A nanobody against an SH3 domain-containing protein from Polyphaga

A leucine lies on a strand of the target, an SH3 domain-containing protein from Polyphaga, amid aromatic rings, charged side chains and loops. A nanobody facing this site was altered in steps, each made on the best design so far. All structures and outcomes here were predicted by computation, and none was measured in an experiment.

Target sequence: MSGWQAVTEDRCYGIVIYNFTSNEDCKLRLNVGETVHILEEEENWYFGYATSNRIVQGVFPKSYIHITECMIDKSGPNPVFIPKQPQIVHEITTVLREWGTHWKHLYVVSVLIFCNLYNYCRNFK

Starting nanobody, numbered sequentially along its chain: QVQLQESGGGLVQAGGSLRLSCAASGSSSRIGEVTWYRQAPGKQREWVATMYNPRLKYYASSVEGRFTLSRDNAKNTVYLQMNSLKPEDTAVYYCNLIQGNTEYWGQGTQVTVSS

Computed backbone of the complex, before any changes:
Amino acid sequence: MSGWQAVTEDRCYGIVIYNFTSNEDCKLRLNVGETVHILEEEENWYFGYATSNRIVQGVFPKSYIHITECMIDKSGPNPVFIPKQPQIVHEITTVLREWGTHWKHLYVVSVLIFCNLYNYCRNFK
Amino acid sequence: QVQLQESGGGLVQAGGSLRLSCAASGSSSRIGEVTWYRQAPGKQREWVATMYNPRLKYYASSVEGRFTLSRDNAKNTVYLQMNSLKPEDTAVYYCNLIQGNTEYWGQGTQVTVSS
Repeated sequence: MSGWQAVTEDRCYGIVIYNFTSNEDCKLRLNVGETVHILEEEENWYFGYATSNRIVQGVFPKSYIHITECMIDKSGPNPVFIPKQPQIVHEITTVLREWGTHWKHLYVVSVLIFCNLYNYCRNFK
Repeated sequence: QVQLQESGGGLVQAGGSLRLSCAASGSSSRIGEVTWYRQAPGKQREWVATMYNPRLKYYASSVEGRFTLSRDNAKNTVYLQMNSLKPEDTAVYYCNLIQGNTEYWGQGTQVTVSS
């Protein structure tokens, strides 16, 4: 396949954002919301597979795919690609931890404002 | 019709090297994902290494730094270079290849590492 290039880790995973249908054998049918693993690319096309069925491989348009960051999880019996947390989720988590720390410094031992969190309040006293 | 041939196993002393081959013949389809597994007697099959493409290769922690995946597109062959072999690497090694929308398993090739 002339002109096709192997992708790197930063471009190997994505989410389908438009339905792609084709009667051609070499083209992969994809539905919105599916995730894909991308092996190679050329100017307008990716080659790869839906993560739900790695056996059926084919081509699909780049414009129908939103590339997302991923990492590989080797802790189980087989390697699995998982999406990295979006930056916004990381930022929100950081802010929540800062608020938690600040809250403890200002409202030590008495959490009367949060009495509906009975089990949580018991753990803090 | 694609046929998958594994080769390169054998008996080797600890510290030695072997190169396993996994060759697909009879197809003009692109090589896709290639995975090596191994299974020692009485143990569960263990993932060894996967090549998604020549720039995306991953290895089990037990073999990282010692085993290397490569491929020769002209021969439709994938290689597993195994260096610094240890007795615990003794197992039957299996190649799993996806090509032409079909999954292929090799018959297994025995690797025996003596101390």

The first step paired Tyr52→Met with Asn53→Arg in the binder's CDR2. The tyrosine had rested against target His37, Leu39 and Phe81, while the asparagine touched target Ala6 and hydrogen-bonded to the backbone of Val7 and Leu39. The variant ranked far lower and could not be placed reliably on the target. Losing the ring, the backbone bonds or both may have been responsible.

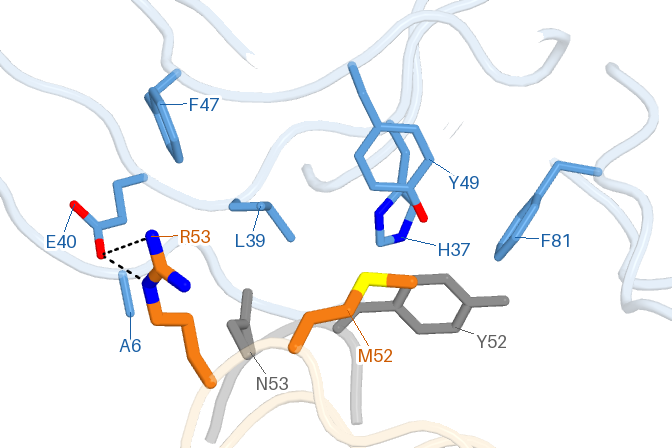
Tyr52→Met and Asn53→Arg, with old side chains gray, new ones orange and target residues blue, including Ala6, His37, Leu39 and Phe81. Here and below, any dashes link polar atoms that lie close in one sampled model; only those that persist from model to model count as bonds in the text.

Thr102→Gln changed a CDR3 residue that only grazed target Ile55. The ranking hardly moved, and the swap was not kept. Glutamine made the same marginal contact, suggesting a position at the rim of the interface.

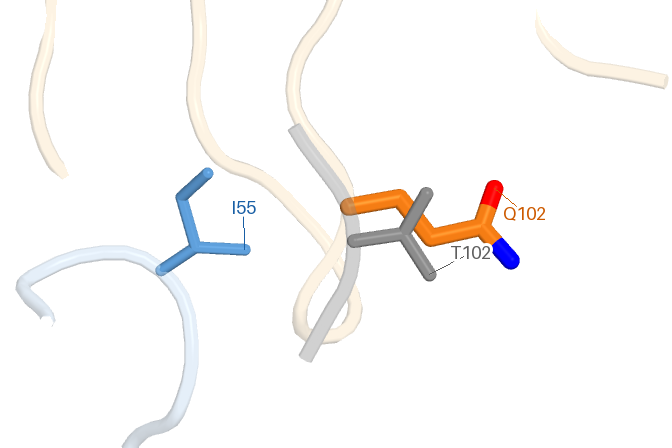
Thr102→Gln beside target Ile55.

In CDR2, Arg55→Phe replaced a residue that lay against target Ala6 and Thr8 and hydrogen-bonded to the Ala6 backbone. The swap was predicted to be harmless but was not adopted. Phenylalanine covered the same residues without that bond, and binder Asn96 lost its bond to target Arg54, so neither bond seemed essential.

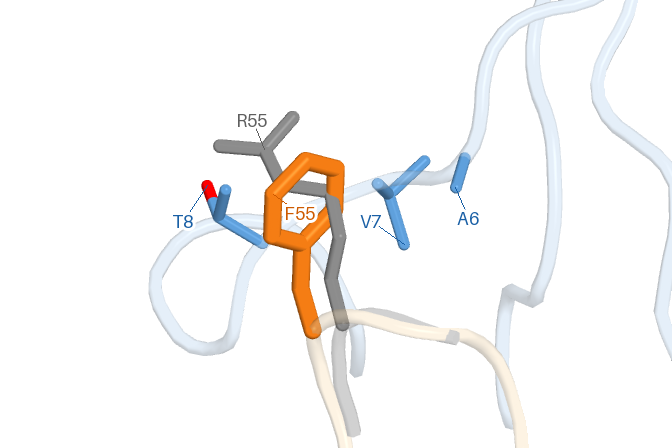
Arg55→Phe with target Ala6, Val7 and Thr8.

Glu33→Asp shortened a CDR1 side chain that hydrogen-bonded to target Tyr49 and formed a salt bridge with target Arg54. The design ranked about level, and glutamate stayed. Aspartate scarcely reached either partner, so those polar links may have been worth little more than the contacts with water they displaced.

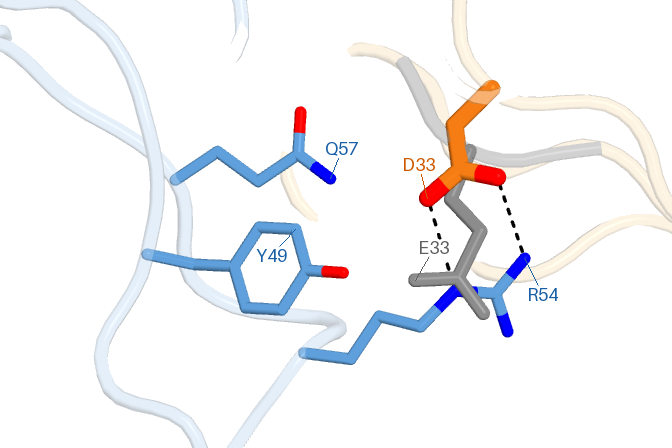
Glu33→Asp with target Tyr49, Arg54 and Gln57.

Arg30→Leu and Gly32→Ala came together in CDR1. The arginine had touched target Met1 and paired with the charge of Glu40, whereas the glycine had no lasting contact. This step was predicted to weaken binding. Leucine found no steady partner, and alanine only brushed target Leu39 and Gln57. The lost salt bridge was a plausible cause, though the swaps were not separated.

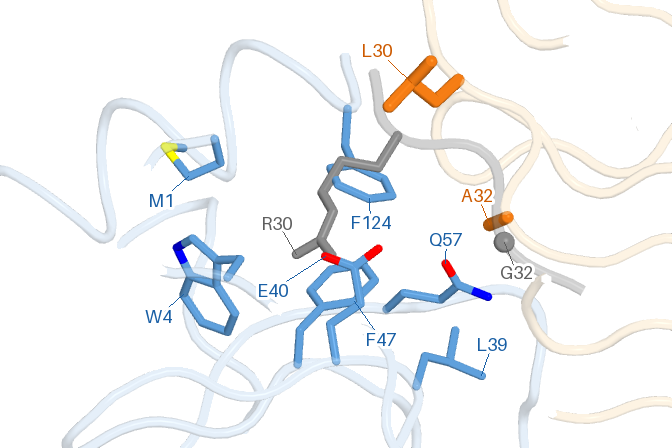
Arg30→Leu and Gly32→Ala near target Met1, Leu39, Glu40 and Gln57.

The next step combined Gly32→Leu, at the same unengaged glycine, with Arg55→Lys, at the arginine against target Ala6 and Thr8. It ranked higher and became the best design so far. Binder Leu32 nestled against target Leu39, Glu40 and Phe47, while lysine kept the arginine's packing without its backbone bond. Newly buried nonpolar surface probably helped, although this step alone could not divide the credit.

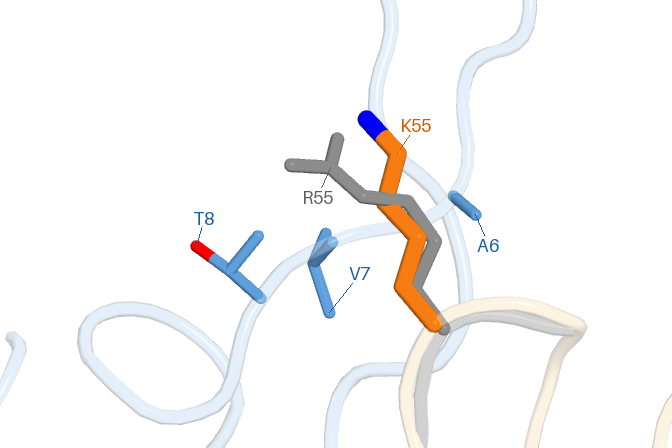
Arg55→Lys with target Ala6, Val7 and Thr8.

Asn53→Leu was then joined by Ile98→Leu in CDR3. The asparagine had bonded to the target backbone at Val7 and Leu39, and the isoleucine had leaned on target Arg54 and Ile55. The pair ranked far worse, with no trustworthy model of the complex. A leucine side chain cannot form hydrogen bonds, which offered one explanation, but altered branching at binder position 98 could also have mattered.

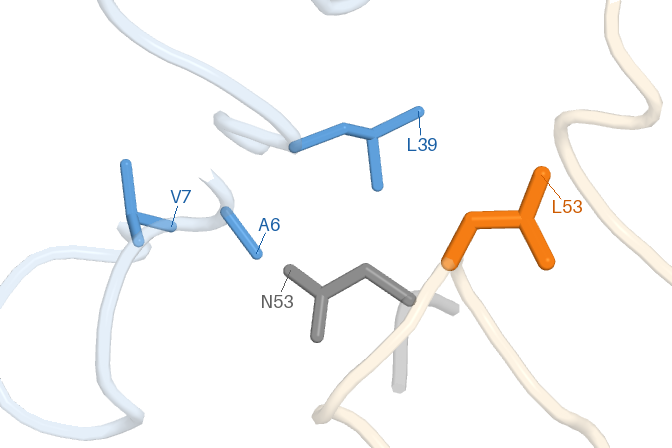
Asn53→Leu with target Ala6, Val7 and Leu39.

Thr102→Val removed the hydroxyl from the residue skimming target Ile55. Predicted binding was essentially unchanged, and threonine remained. Valine touched that isoleucine just as lightly, apparently too little for its greasier surface to count.

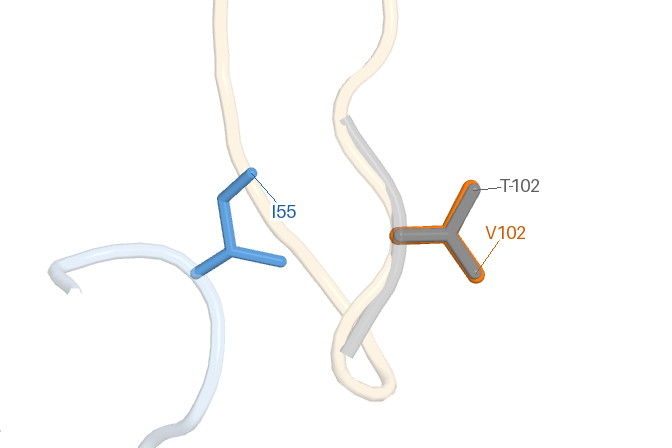
Thr102→Val beside target Ile55.

Leu32→Glu put an acid in place of the leucine lying on target Leu39, Glu40 and Phe47. It was predicted to be very harmful. Glutamate gave up that packing and merely grazed target Gln57. A carboxylate is costly to bury against nonpolar groups, and target Glu40 may also have repelled it.

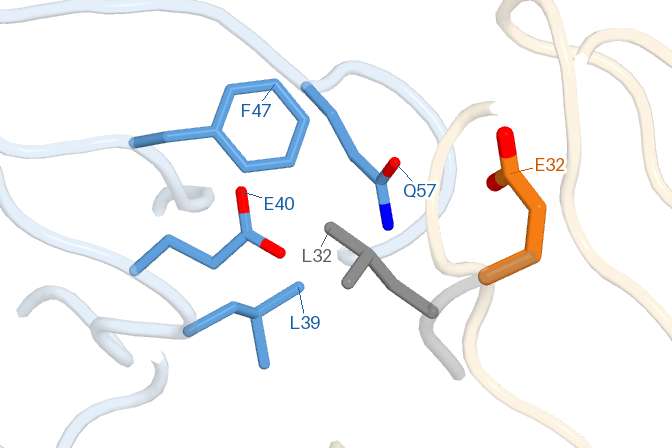
Leu32→Glu with target Leu39, Glu40, Phe47 and Gln57.

Tyr52→Asn and Ile98→Thr exchanged the ring on target His37, Leu39 and Phe81 and the side chain on target Arg54 and Ile55. The result ranked far below the best design so far. Asparagine no longer reached target Phe81, and binder Tyr58 lost its hydrogen bond to target Glu9. Threonine stayed engaged, bonding to target Arg54 and touching Ile55 and Gln57, so the missing ring was the likelier, though unproven, cause.

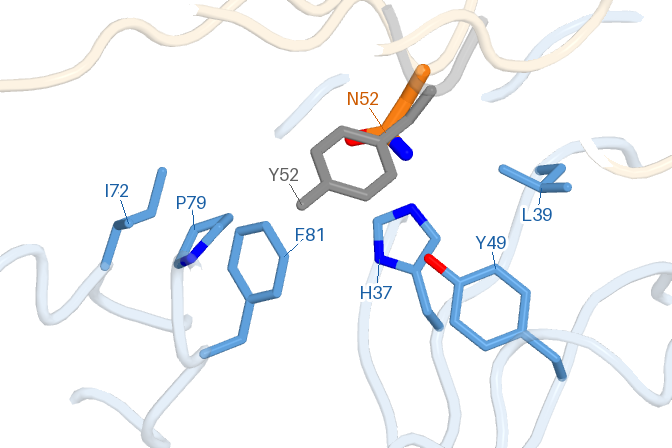
Tyr52→Asn near target His37, Leu39 and Phe81.

Thr102→Gln was tried again, now alongside binder Leu32 and Lys55, with the threonine still at the edge of target Ile55. It made no appreciable difference to the ranking and was dropped. Glutamine's contact was as faint as before.

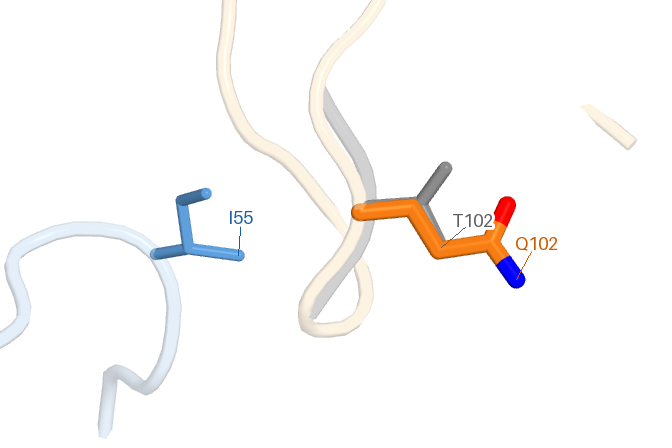
Thr102→Gln next to target Ile55.

Glu33→Asn placed a neutral amide where the acid had engaged target Tyr49 and Arg54. The swap was predicted to strengthen binding and was carried forward. Asparagine settled against target Leu39. Framework contacts shifted too, with binder Tyr37 moving from target Asn78 to Pro77, and binder Trp47 from target Lys74 and Pro79 to Ser75 and Gly76. Since the similarly sized aspartate had brought no gain, removing the charge probably mattered more than shortening the chain.

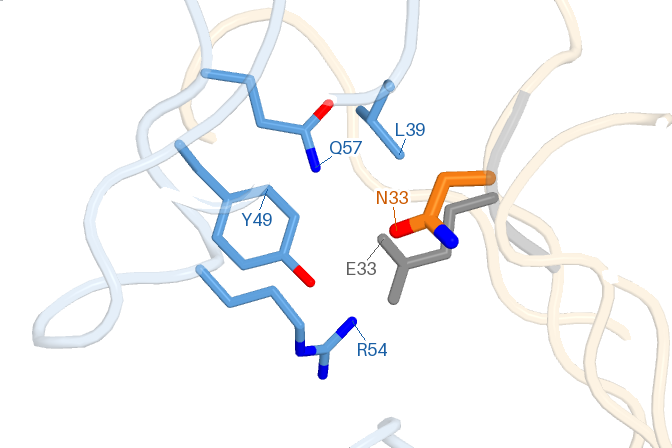
Glu33→Asn with target Leu39, Tyr49, Arg54 and Gln57.

Leu32→Trp came with Pro54→Val in CDR2. The leucine had covered target Leu39, Glu40 and Phe47, and the proline had sat on target Ala6. Together they ranked lower. Tryptophan held target Leu39 and Phe47 but not Glu40, valine scarcely met Ala6, and binder Tyr52 lost a bond to the backbone of target Cys12. The indole may have been too bulky, or the loop may have needed proline's rigidity.

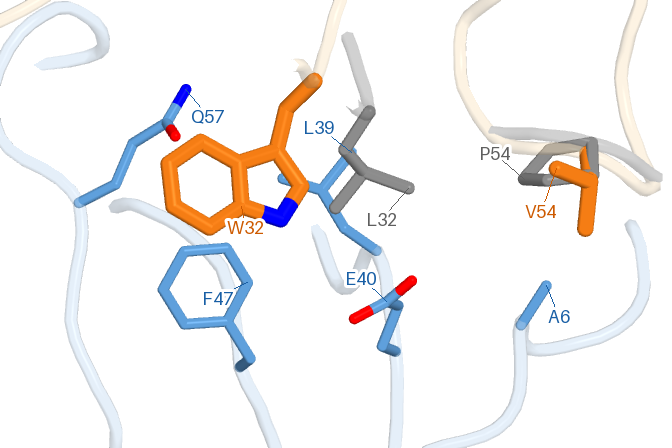
Leu32→Trp and Pro54→Val near target Ala6, Leu39, Glu40 and Phe47.

Tyr52→Arg was made alone. By now the tyrosine lay among target Cys12, His37, Ile38, Leu39, Tyr49, Pro79 and Phe81, hydrogen-bonding to the backbone of Cys12 and Ile38. Predicted binding weakened sharply. Arginine kept target Leu39, Pro79 and Phe81 and bonded to Tyr49, but the backbone bonds vanished, and binder Pro54 and Lys55 lost contacts too. This largely nonpolar pocket seemed to prefer a neutral ring with a polar tip, consistent with the methionine and asparagine variants.

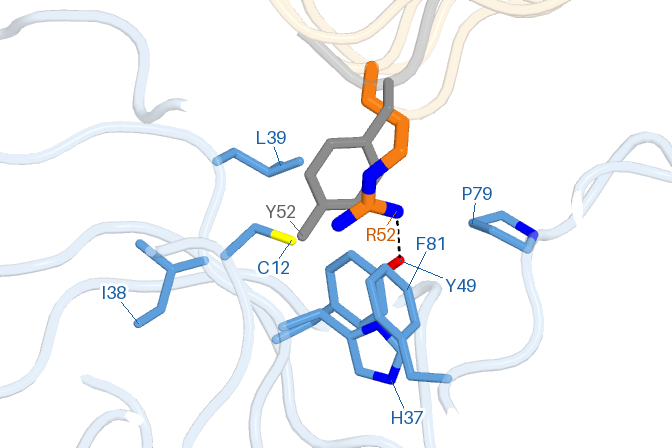
Tyr52→Arg among target Cys12, His37, Ile38, Leu39, Tyr49, Pro79 and Phe81.

Leu32→Gln brought a polar but uncharged residue to the leucine's place on target Leu39, Glu40 and Phe47. This design ranked far worse. Glutamine made only glancing contact with the first two, and binder Asn33 came away from target Leu39. Charge alone was therefore unlikely to explain the earlier glutamate result, and the patch appeared to need a hydrophobic partner.

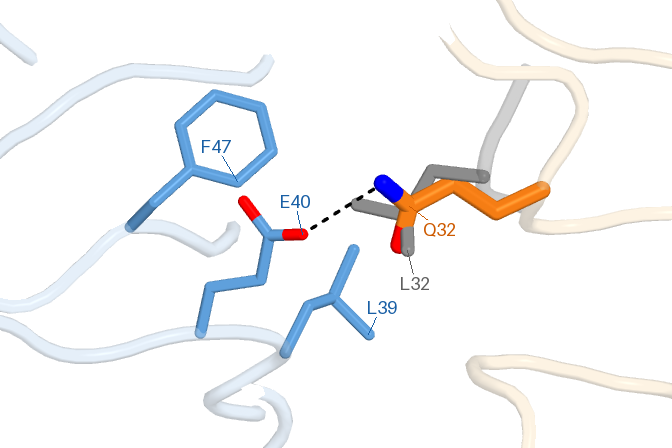
Leu32→Gln with target Leu39, Glu40 and Phe47.

Tyr58→Lys in CDR2 was paired with Ile98→Gln. The tyrosine had rested on target Lys74 and Pro79 and bonded to the backbone of Gly76 and Pro77, while the isoleucine touched target Arg54, Ile55 and Gln57. The combination was predicted to be very harmful and yielded no dependable binding geometry. Lysine might have been repelled by target Lys74, but either swap could have removed important packing.

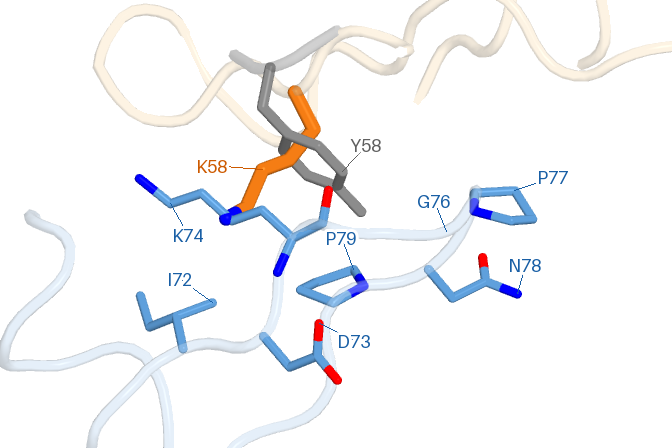
Tyr58→Lys, laid onto the earlier design's pose, near target Lys74, Gly76, Pro77 and Pro79.

Thr102→Tyr set a large ring where threonine had brushed target Ile55. The ranking held steady, and the swap was not retained. Even tyrosine made only a slight contact there, as expected for a peripheral position.

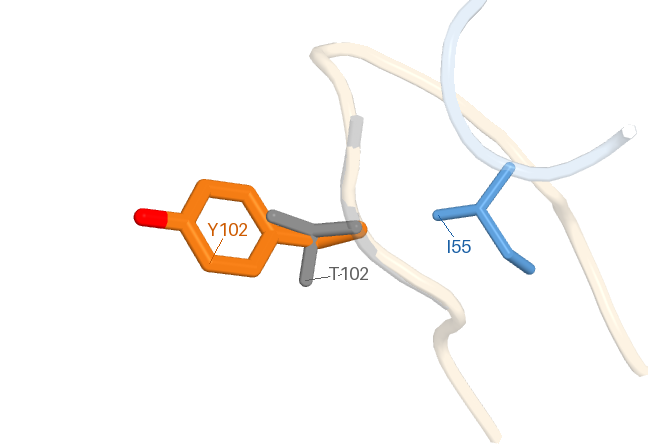
Thr102→Tyr beside target Ile55.

The best design overall carried Gly32→Leu, Glu33→Asn and Arg55→Lys. It ranked far higher than the starting nanobody, and its interface was modelled with confidence.

Final sequence: QVQLQESGGGLVQAGGSLRLSCAASGSSSRILNVTWYRQAPGKQREWVATMYNPKLKYYASSVEGRFTLSRDNAKNTVYLQMNSLKPEDTAVYYCNLIQGNTEYWGQGTQVTVSS

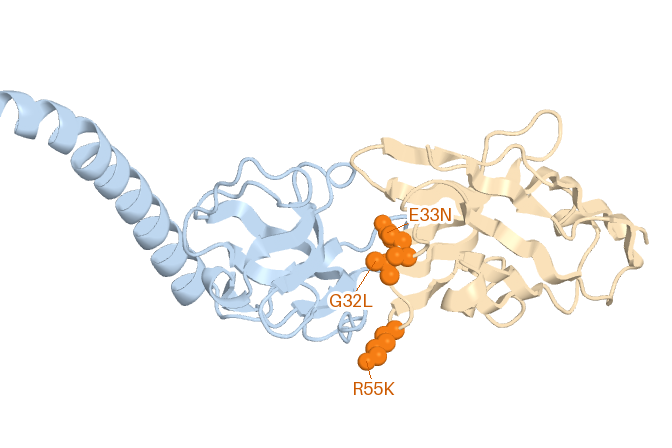
The final complex, with the target pale blue, the binder pale orange and the side chains that differ from the start as orange spheres.

The predictions favored a binder that enclosed target Leu39. On the binder, that meant a medium-sized hydrophobic residue, leucine, at position 32, a neutral asparagine rather than an acid at 33, and tyrosine at 52 to fill the pocket and bond to the target backbone. They also favored keeping binder Arg30 for its salt bridge, Asn53 and Tyr58 for their backbone bonds, and Pro54 and Ile98 for packing, although these were changed only in pairs. Binder position 55 accepted arginine, lysine or phenylalanine, and position 102 was indifferent to every residue tried. The clearest things to avoid were a polar or charged side chain at 32 and the loss of the tyrosine at 52.